# Nanobody mutants against the transcriptional activator HlyU

Target, HlyU from Alphaproteobacteria: MSLFSKLFGGGGGGKSAAPQPVEYNGFHIIPEPMGADGGFRLAARIEREVNGETRSHHLIRADVIRDKAEAEKAAIEKAKQMIDQQGERIFD

Starting nanobody, numbered sequentially along the chain: QWQLVESGGGLVQAGGSLRLSCTASGRLSSGDFMGWYRQTAGNEREWVAFIFGDGSTSYADSVKGRFTISRDNAKNTVYLQMNSLKPEDTAVYYCARLVYIRSSGRYRHYWGQGTPVTVSS

In silico complex, binder last:
């Protein structure tokens, strides 16, 4: 029942908004920093539709940044670098 | 050849508990870590919890306070204790090994076969 989860997942407490997807060269980048002692590990989900199927890669880096917004920005920049270097091979 | 074997899945009532286990073949390098993802039909795998080489842990917001990841290095085994289970936790749970790639600064995934968990209301 993933549709119902989506419908009710956005309900109510005054929390920060989910990060907006960033479109880059036909890929969608969703920054998803992971909480850790001392900050946030850089992470993002990178998606592209290929032949009618969504392919996805979960980029995780060793870097930790104290500020969440800065970790999100850095994760996006690292995802763009990976896309530039590897293109669709990121899904291999 | 890395192999990961999950166990402990099954059917449980809402509010109940399960403990998943994942045993890795071969020794983990100091830079590698392990964790859990889950997947519902028609959706991407989503991360659940990681335990890093230094013993620190990270949890997805949806499971914080309910799930605990732990490790037994002597057995090459990682556990996921899942408490206060909700129907929304129903998924196939995958163990993952994340291998550090020094040249890139990122991790490569190796996956287990998955263990199904069903939480009934």
């Amino acid at each position: 029942m993933s549709l119902f989860s989506k419908l009710f997942g956005g309900g109510g407490g005054g929390k920060s908004a989910a990060p907006q997807p960033v479109e880059y060269n036909g890929f969608h980048i969703i920054p998803e920093p992971m909480g850790a002692d001392g900050g946030f590990r850089l992470a993002a989900r990178i998606e592209r539709e290929v032949n009618g199927e969504t392919r996805s890669h979960h980029l995780i880096r060793a870097d930790v940044i104290r500020d969440k917004a800065e970790a999100e920005k850095a994760a996006i920049e690292k995802a763009k670098q990976m896309i530039d270097q590897q293109g669709e091979r990121i899904f291999d | 050849q890395w192999q990961l074997v999950e166990s402990g899945g099954g059917l449980v009532q809402a509010g109940g508990s399960l403990r998943l286990s994942c045993t890795a073949s071969g020794r983990l390098s100091s830079g590698d870590f392990m964790g859990w993802y889950r997947q519902t039909a028609g959706n991407e795998r989503e991360w659940v919890a990681f335990i890093f080489g230094d013993g620190s842990t990270s949890y997805a917001d949806s499971v914080k306070g309910r799930f605990t990841i732990s490790r037994d290095n002597a057995k090459n085994t990682v556990y996921l204790q899942m408490n206060s289970l909700k129907p929304e936790d129903t998924a196939v749970y995958y163990c993952a090994r994340l291998v550090y790639i020094r040249s890139s600064g990122r991790y490569r995934h190796y996956w287990g076969q998955g263990t199904p968990v069903t939480v009934s209301s």

All structures and binding outcomes here were computed rather than measured, and are at best a model's reasonable guesses.

## 1. F33Y, F52W, S104R

Mutant F33Y/F52W/S104R showed essentially no change in predicted affinity, and the starting design remained the baseline. In a shifted pose, Y33 lost the contact with target I60, while the larger W52 reached target M34 and I60 as well as R41. R104 formed a salt bridge with target D92 but lay near the like-charged R89. Gains and losses may have cancelled.

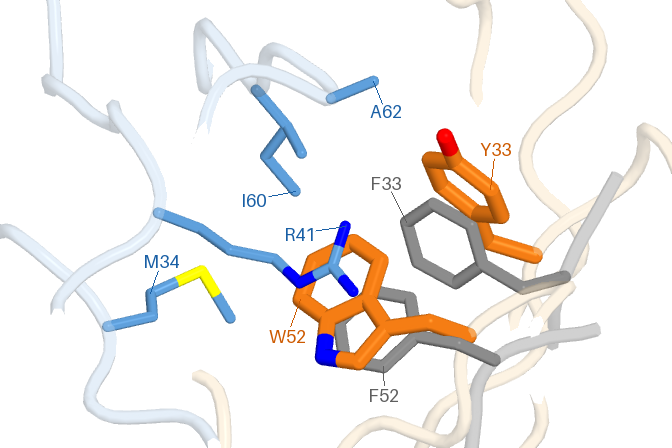
F52W and F33Y near target M34, R41, I60 and A62, with old side chains gray, new ones orange and target residues blue. Each close-up shows one of several predicted models, with close polar atoms joined by dashes; a bond that most other predictions lack is treated as absent in the text.

## 2. G105S, H109Y

Mutant G105S/H109Y was predicted to lower affinity and was dropped. In CDR3, G105 had shared a backbone hydrogen bond with target A62, and H109 had rested against target H58. The mutant could not be placed reliably, so neither the loss of glycine's flexibility nor the larger ring could be singled out.

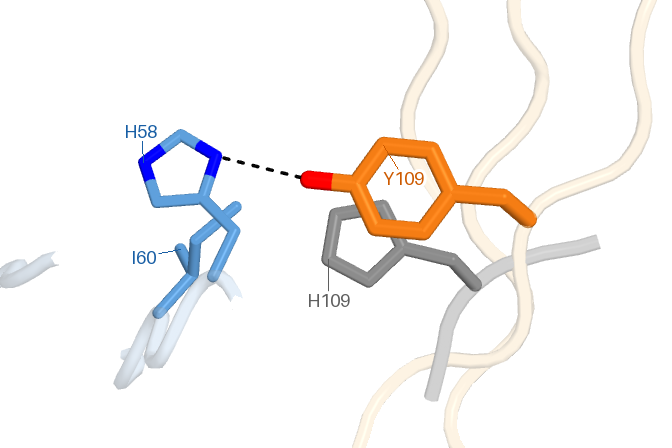
H109Y beside target H58 and I60.

## 3. R106Y

The binder was changed by R106Y, and predicted binding was enhanced. This CDR3 tyrosine kept arginine's contacts with target L59 and M82, added R61 and hydrogen-bonded to the K78 backbone. A ring with a polar tip plausibly suited this partly hydrophobic patch better than a positive charge near target R61 and K78. The pose also shifted, bringing framework E44 against target R55. This mutant became the baseline.

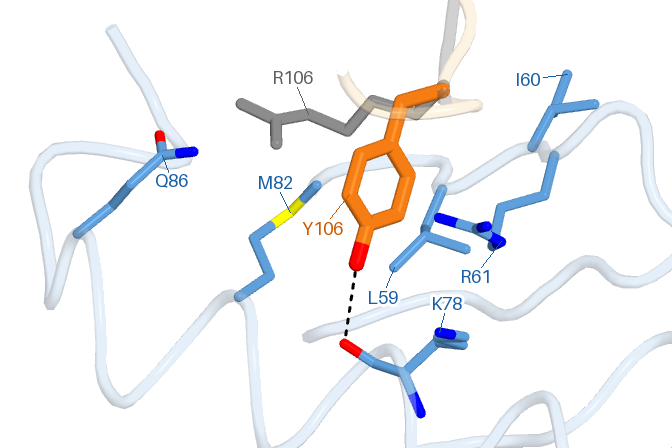
R106Y among target L59, R61, K78 and M82.

## 4. F52L, Y107R

Given F52L and Y107R, the model expected improved binding, and both were carried forward. In CDR2, L52 retained the contact with target R41 and added A62. R107 only grazed target H57 and I60, giving up tyrosine's backbone bond to I60 and its packing along I60 to A62. The binder shifted so that its F33 met target R61 and A62, which may have compensated.

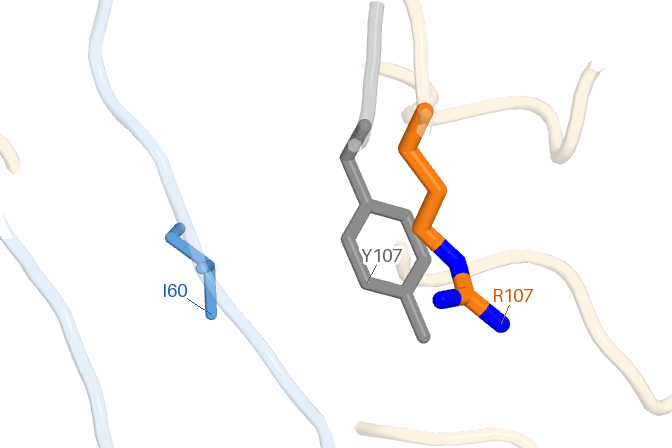
Y107R near target I60, with the old binder laid onto the new pose.

## 5. S56F, S104T, R108Y

S56F, S104T and R108Y yielded a much looser binder in the model and were discarded. In the baseline, binder S56 had hydrogen-bonded to target R41, S104 had brushed target Q85 and Q86, and R108 had leaned on target D92. Phenylalanine lacks serine's hydroxyl, but without a dependable pose the cause stayed open.

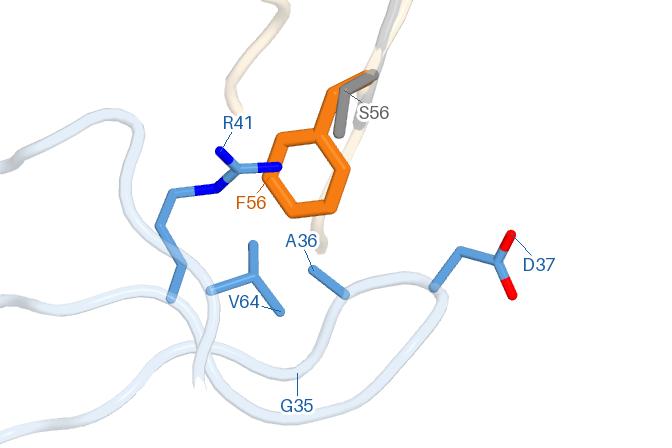
S56F near target G35, D37 and R41, with the mutant laid onto the baseline pose.

## 6. R107Y

Much weaker binding was computed for R107Y, so R107 stayed. Tyrosine recovered its backbone bond to target I60 and its packing along I60 to A62. However, the pose moved, separating binder F33 from target R61 and A62, and binder L52 from target R41. Those losses may have outweighed the local gain, though the contacts hardly explained so large a drop.

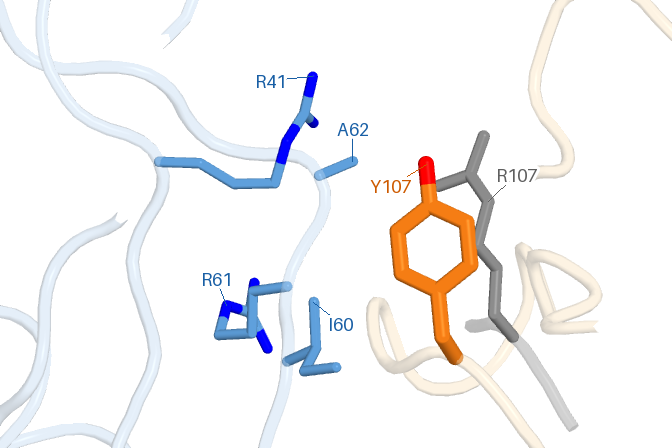
R107Y near target R41, I60, R61 and A62, with the old binder laid onto the new pose.

## 7. F33Y, H109D

Mutant F33Y/H109D showed a large loss in predicted affinity and was set aside. In CDR1, Y33 still lay against target I60 and R61 and now hydrogen-bonded to the A62 backbone. D109 lost histidine's contact with target H58, while binder L98 left target I60 and Y106 left target M82. New hydrogen bonds, including others from CDR3, apparently did not make up for the lost packing.

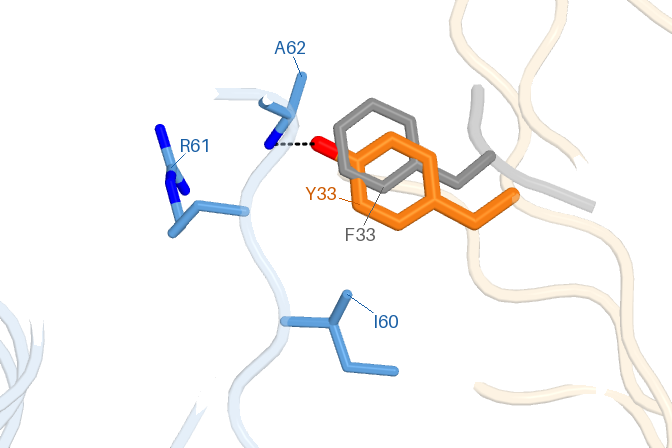
F33Y beside target I60, R61 and A62.

## 8. S58T, H109Y

Mutant S58T/H109Y was predicted to lower affinity sharply, and the baseline stood. In CDR2, S58 had touched target M34 and hydrogen-bonded to R41 and the G35 backbone, while binder H109 had met target H58. Added bulk at either site may have interfered, but no trustworthy pose emerged to show it.

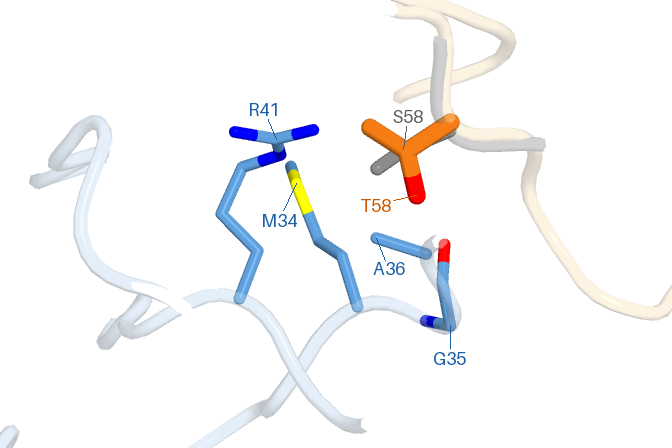
S58T near target M34, G35 and R41, with the mutant laid onto the baseline pose.

## 9. S56E

The binder was changed by S56E, and predicted binding was severely impaired. This CDR2 glutamate replaced serine's hydrogen bond to target R41 with a salt bridge and also bonded to the target D37 backbone. These contacts did not explain the loss, although desolvating a carboxylate near an aspartate could be costly. Serine was retained.

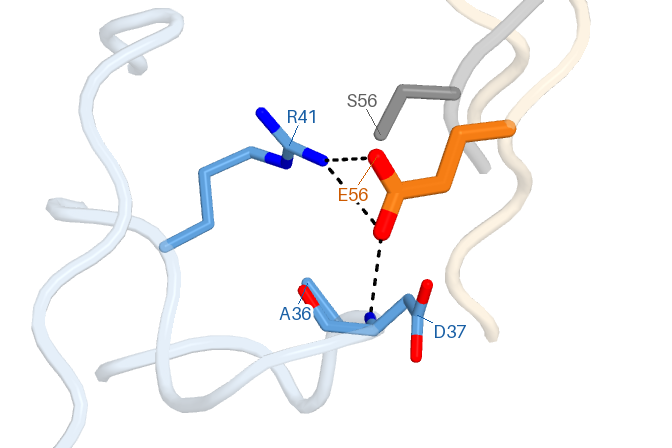
S56E beside target A36, D37 and R41.

## 10. Y106N

Given Y106N, the model expected diminished binding, and the edit was not kept. In this baseline, Y106 lay against target M82 and Q86. Asparagine still touched M82 and hydrogen-bonded to Q86, but its small amide probably covered the target helix less well than the aromatic ring had.

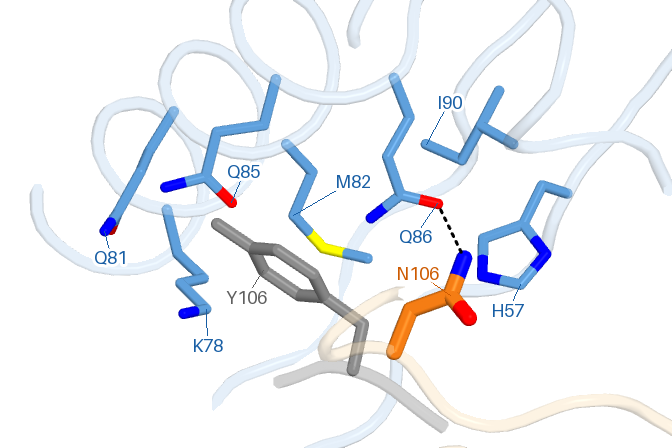
Y106N among target K78, M82, Q85 and Q86.

## 11. F33Y, Y106N

F33Y and Y106N together yielded a far looser predicted binder, leaving the baseline unchanged. F33 had covered target I60 to A62, and Y106 had covered target M82 and Q86, but the mutant's placement was uncertain. Since Y106N alone had cost less, the added hydroxyl at binder position 33 seemed to do further harm.

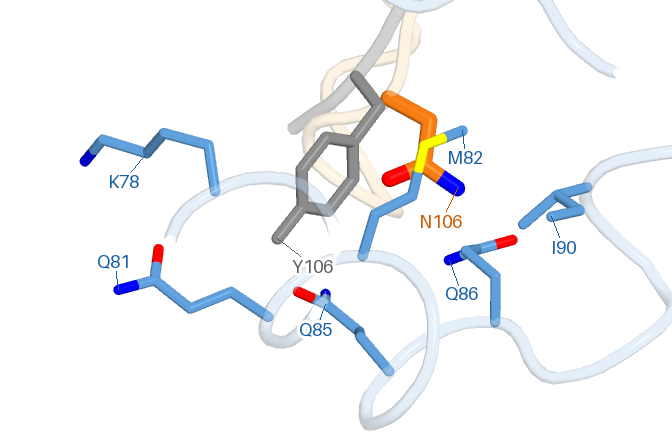
Y106N near target M82 and Q86, with the mutant laid onto the baseline pose.

## 12. S58L, L98I, H109N

Far weaker binding was computed for S58L/L98I/H109N, which was dropped. The edits removed the hydroxyl that had bonded to target G35 and R41, reshaped the CDR3 side chain on target I60, and took away the ring beside target H58. The model settled on no clear arrangement, and the effects could not be separated.

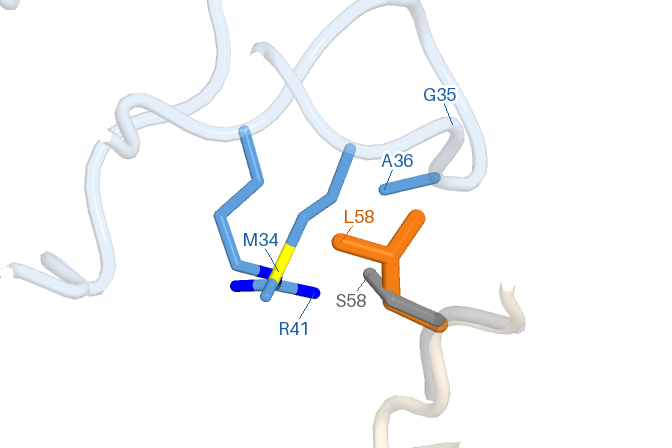
S58L near target M34, G35 and R41, with the mutant laid onto the baseline pose.

## 13. L52F, L98Y, R107Y

Mutant L52F/L98Y/R107Y showed a loss in predicted affinity and was not adopted. F52 traded target A62 for I60, Y98 kept target I60 and added a bond to the H58 backbone, and Y107 remained as peripheral as arginine had been. Meanwhile, binder F33 lost target R61 and A62, and H109 slid from target H58 to H57. The new rings may have displaced useful neighbours.

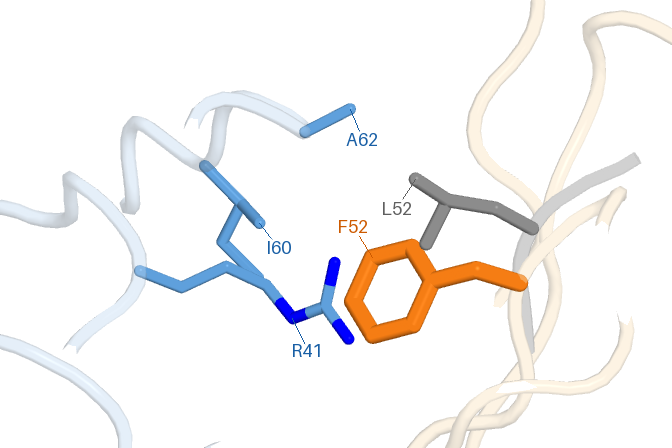
L52F beside target R41, I60 and A62.

## 14. F33Q, S56W, Y106V

Mutant F33Q/S56W/Y106V was modelled as strongly affinity-lowering and was discarded. It removed the rings that had faced target I60 to A62 and M82, and put a bulky indole where serine had bonded to target R41. Lost packing and crowding were both plausible, but the pose was too uncertain to tell.

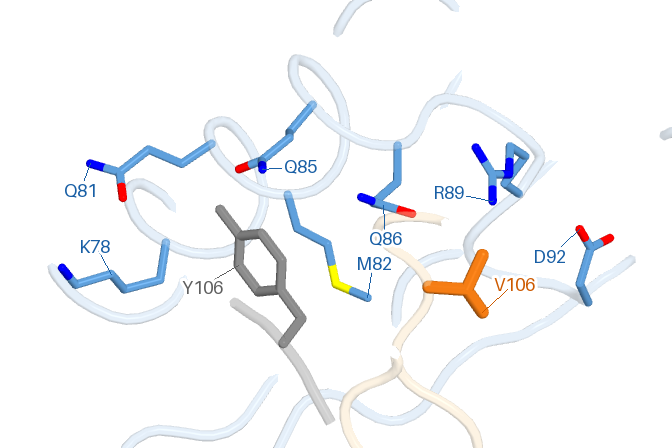
Y106V near target K78, M82 and Q86, with the mutant laid onto the baseline pose.

## 15. F33D

The binder was changed by F33D, and a large predicted impairment followed. Phenylalanine had spanned target I60, R61 and A62, whereas the aspartate mutant found no reliable placement. This single edit suggested that the site needed nonpolar surface more than a charge partner for target R61. F33 stayed.

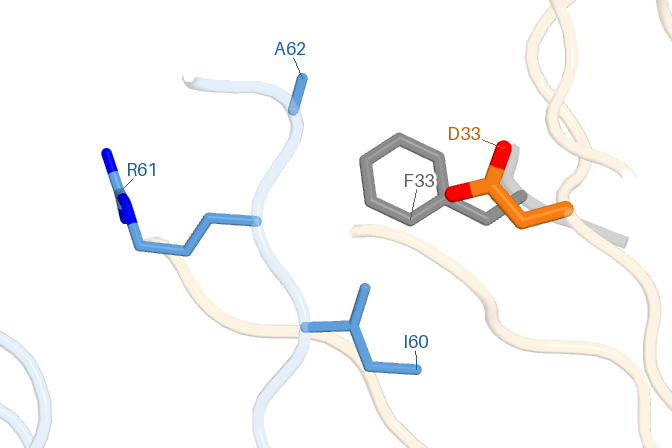
F33D beside target I60, R61 and A62.

## 16. S58N, Y100L, R107Y

Given S58N, Y100L and R107Y, the model expected improved binding, and this mutant became the baseline. N58 kept serine's contacts with target M34 and G35 but lost R41. In CDR3, L100 reached target A62, where tyrosine had made no lasting contact. Y107 regained its backbone bond to target I60 and its packing along I60 to A62.

As the pose shifted, binder F33 moved from that stretch to target R41, and E44 settled against target R55 and S56. Because R107Y alone had been very unfavorable, one or both companion edits probably changed how well tyrosine fitted.

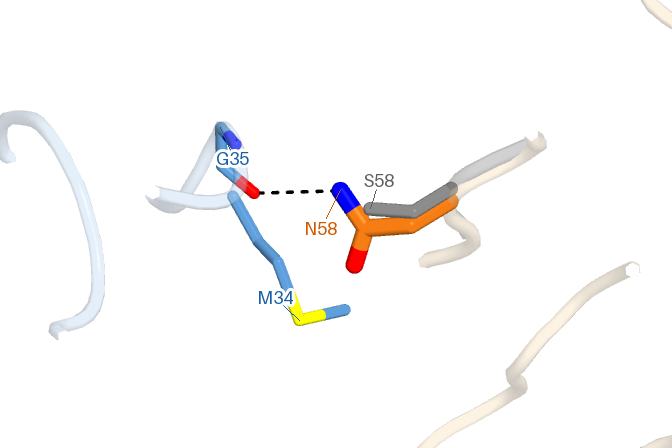
S58N near target M34 and G35, with the old binder laid onto the new pose.

## 17. Y106W, H109Y

Y106W and H109Y yielded a much looser binder in the model, and neither was kept. W106 still lay against target L59, R61 and M82 and touched K78, but lost tyrosine's hydrogen bond to the K78 backbone. Y109 only skimmed target H58 to I60, where histidine had sat firmly on H58. Either change could have contributed.

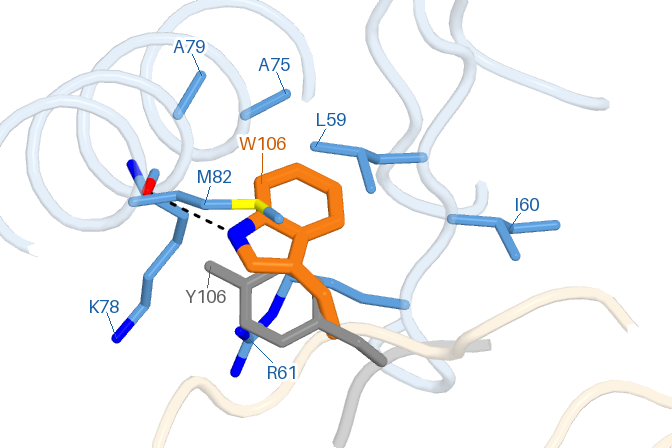
Y106W among target L59, R61, K78 and M82.

## 18. F33A, L98S, H109D

Much weaker binding was computed for F33A/L98S/H109D, and the baseline held. The replaced side chains had rested on target R41, I60 and H58, respectively. Shrinking them all presumably removed too much packing surface, although there was no credible pose to inspect.

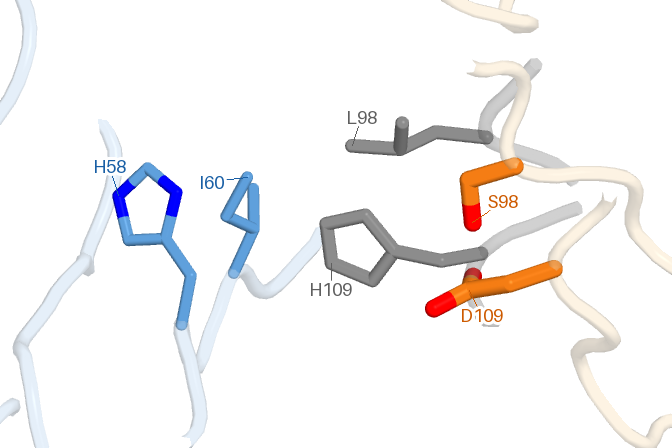
H109D and L98S near target H58 and I60, with the mutant laid onto the baseline pose.

## The best design and what the target favors

Mutant 16 was the best overall and was predicted to bind far better than the start, with a confidently modelled interface. It carried F52L, S58N, Y100L and R106Y, with position 107 back at its original tyrosine.

Final nanobody: QWQLVESGGGLVQAGGSLRLSCTASGRLSSGDFMGWYRQTAGNEREWVAFILGDGSTNYADSVKGRFTISRDNAKNTVYLQMNSLKPEDTAVYYCARLVLIRSSGYYRHYWGQGTPVTVSS

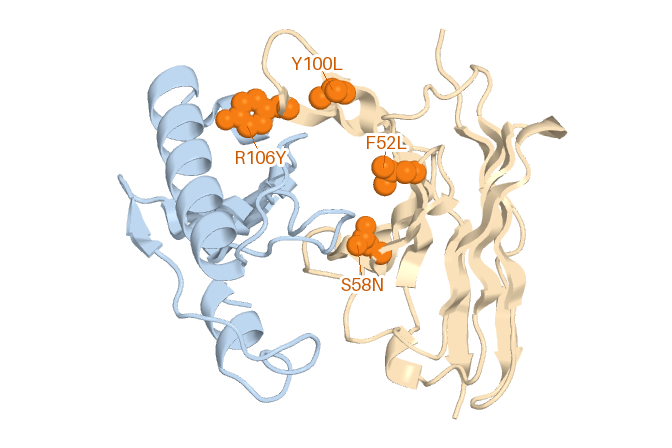
The whole final complex, with the target pale blue, the binder pale orange and side chains that differ from the start as orange spheres.

The predictions favored aromatic and aliphatic cover along target H58 to A62. Binder Y37, W47, F50 and H109 gathered around target H58, F50 and L98 met target I60, and L100 met target A62. Binder G105 and Y107 paired with the backbone of the same stretch, though the value of tyrosine at 107 depended on the accompanying edits.

At binder position 106, single edits favored tyrosine over arginine and asparagine. In the final model it lay against target L59, R61 and M82 and bonded to the K78 backbone. Toward target M34 to R41, the favored binder had phenylalanine at 33, a small neutral serine at 56 and a compact hydrogen-bonding residue at 58. L52, N58 and L100 were supported only in combination with other edits.

The predictions argued against acidic residues at binder positions 33 and 56, despite the nearby target arginines. They also favored leaving H109 alone, since every mutant that replaced it fared worse, although each carried other edits too. Extra hydrogen bonds or salt bridges were no assurance of better predicted binding, particularly where existing packing was lost.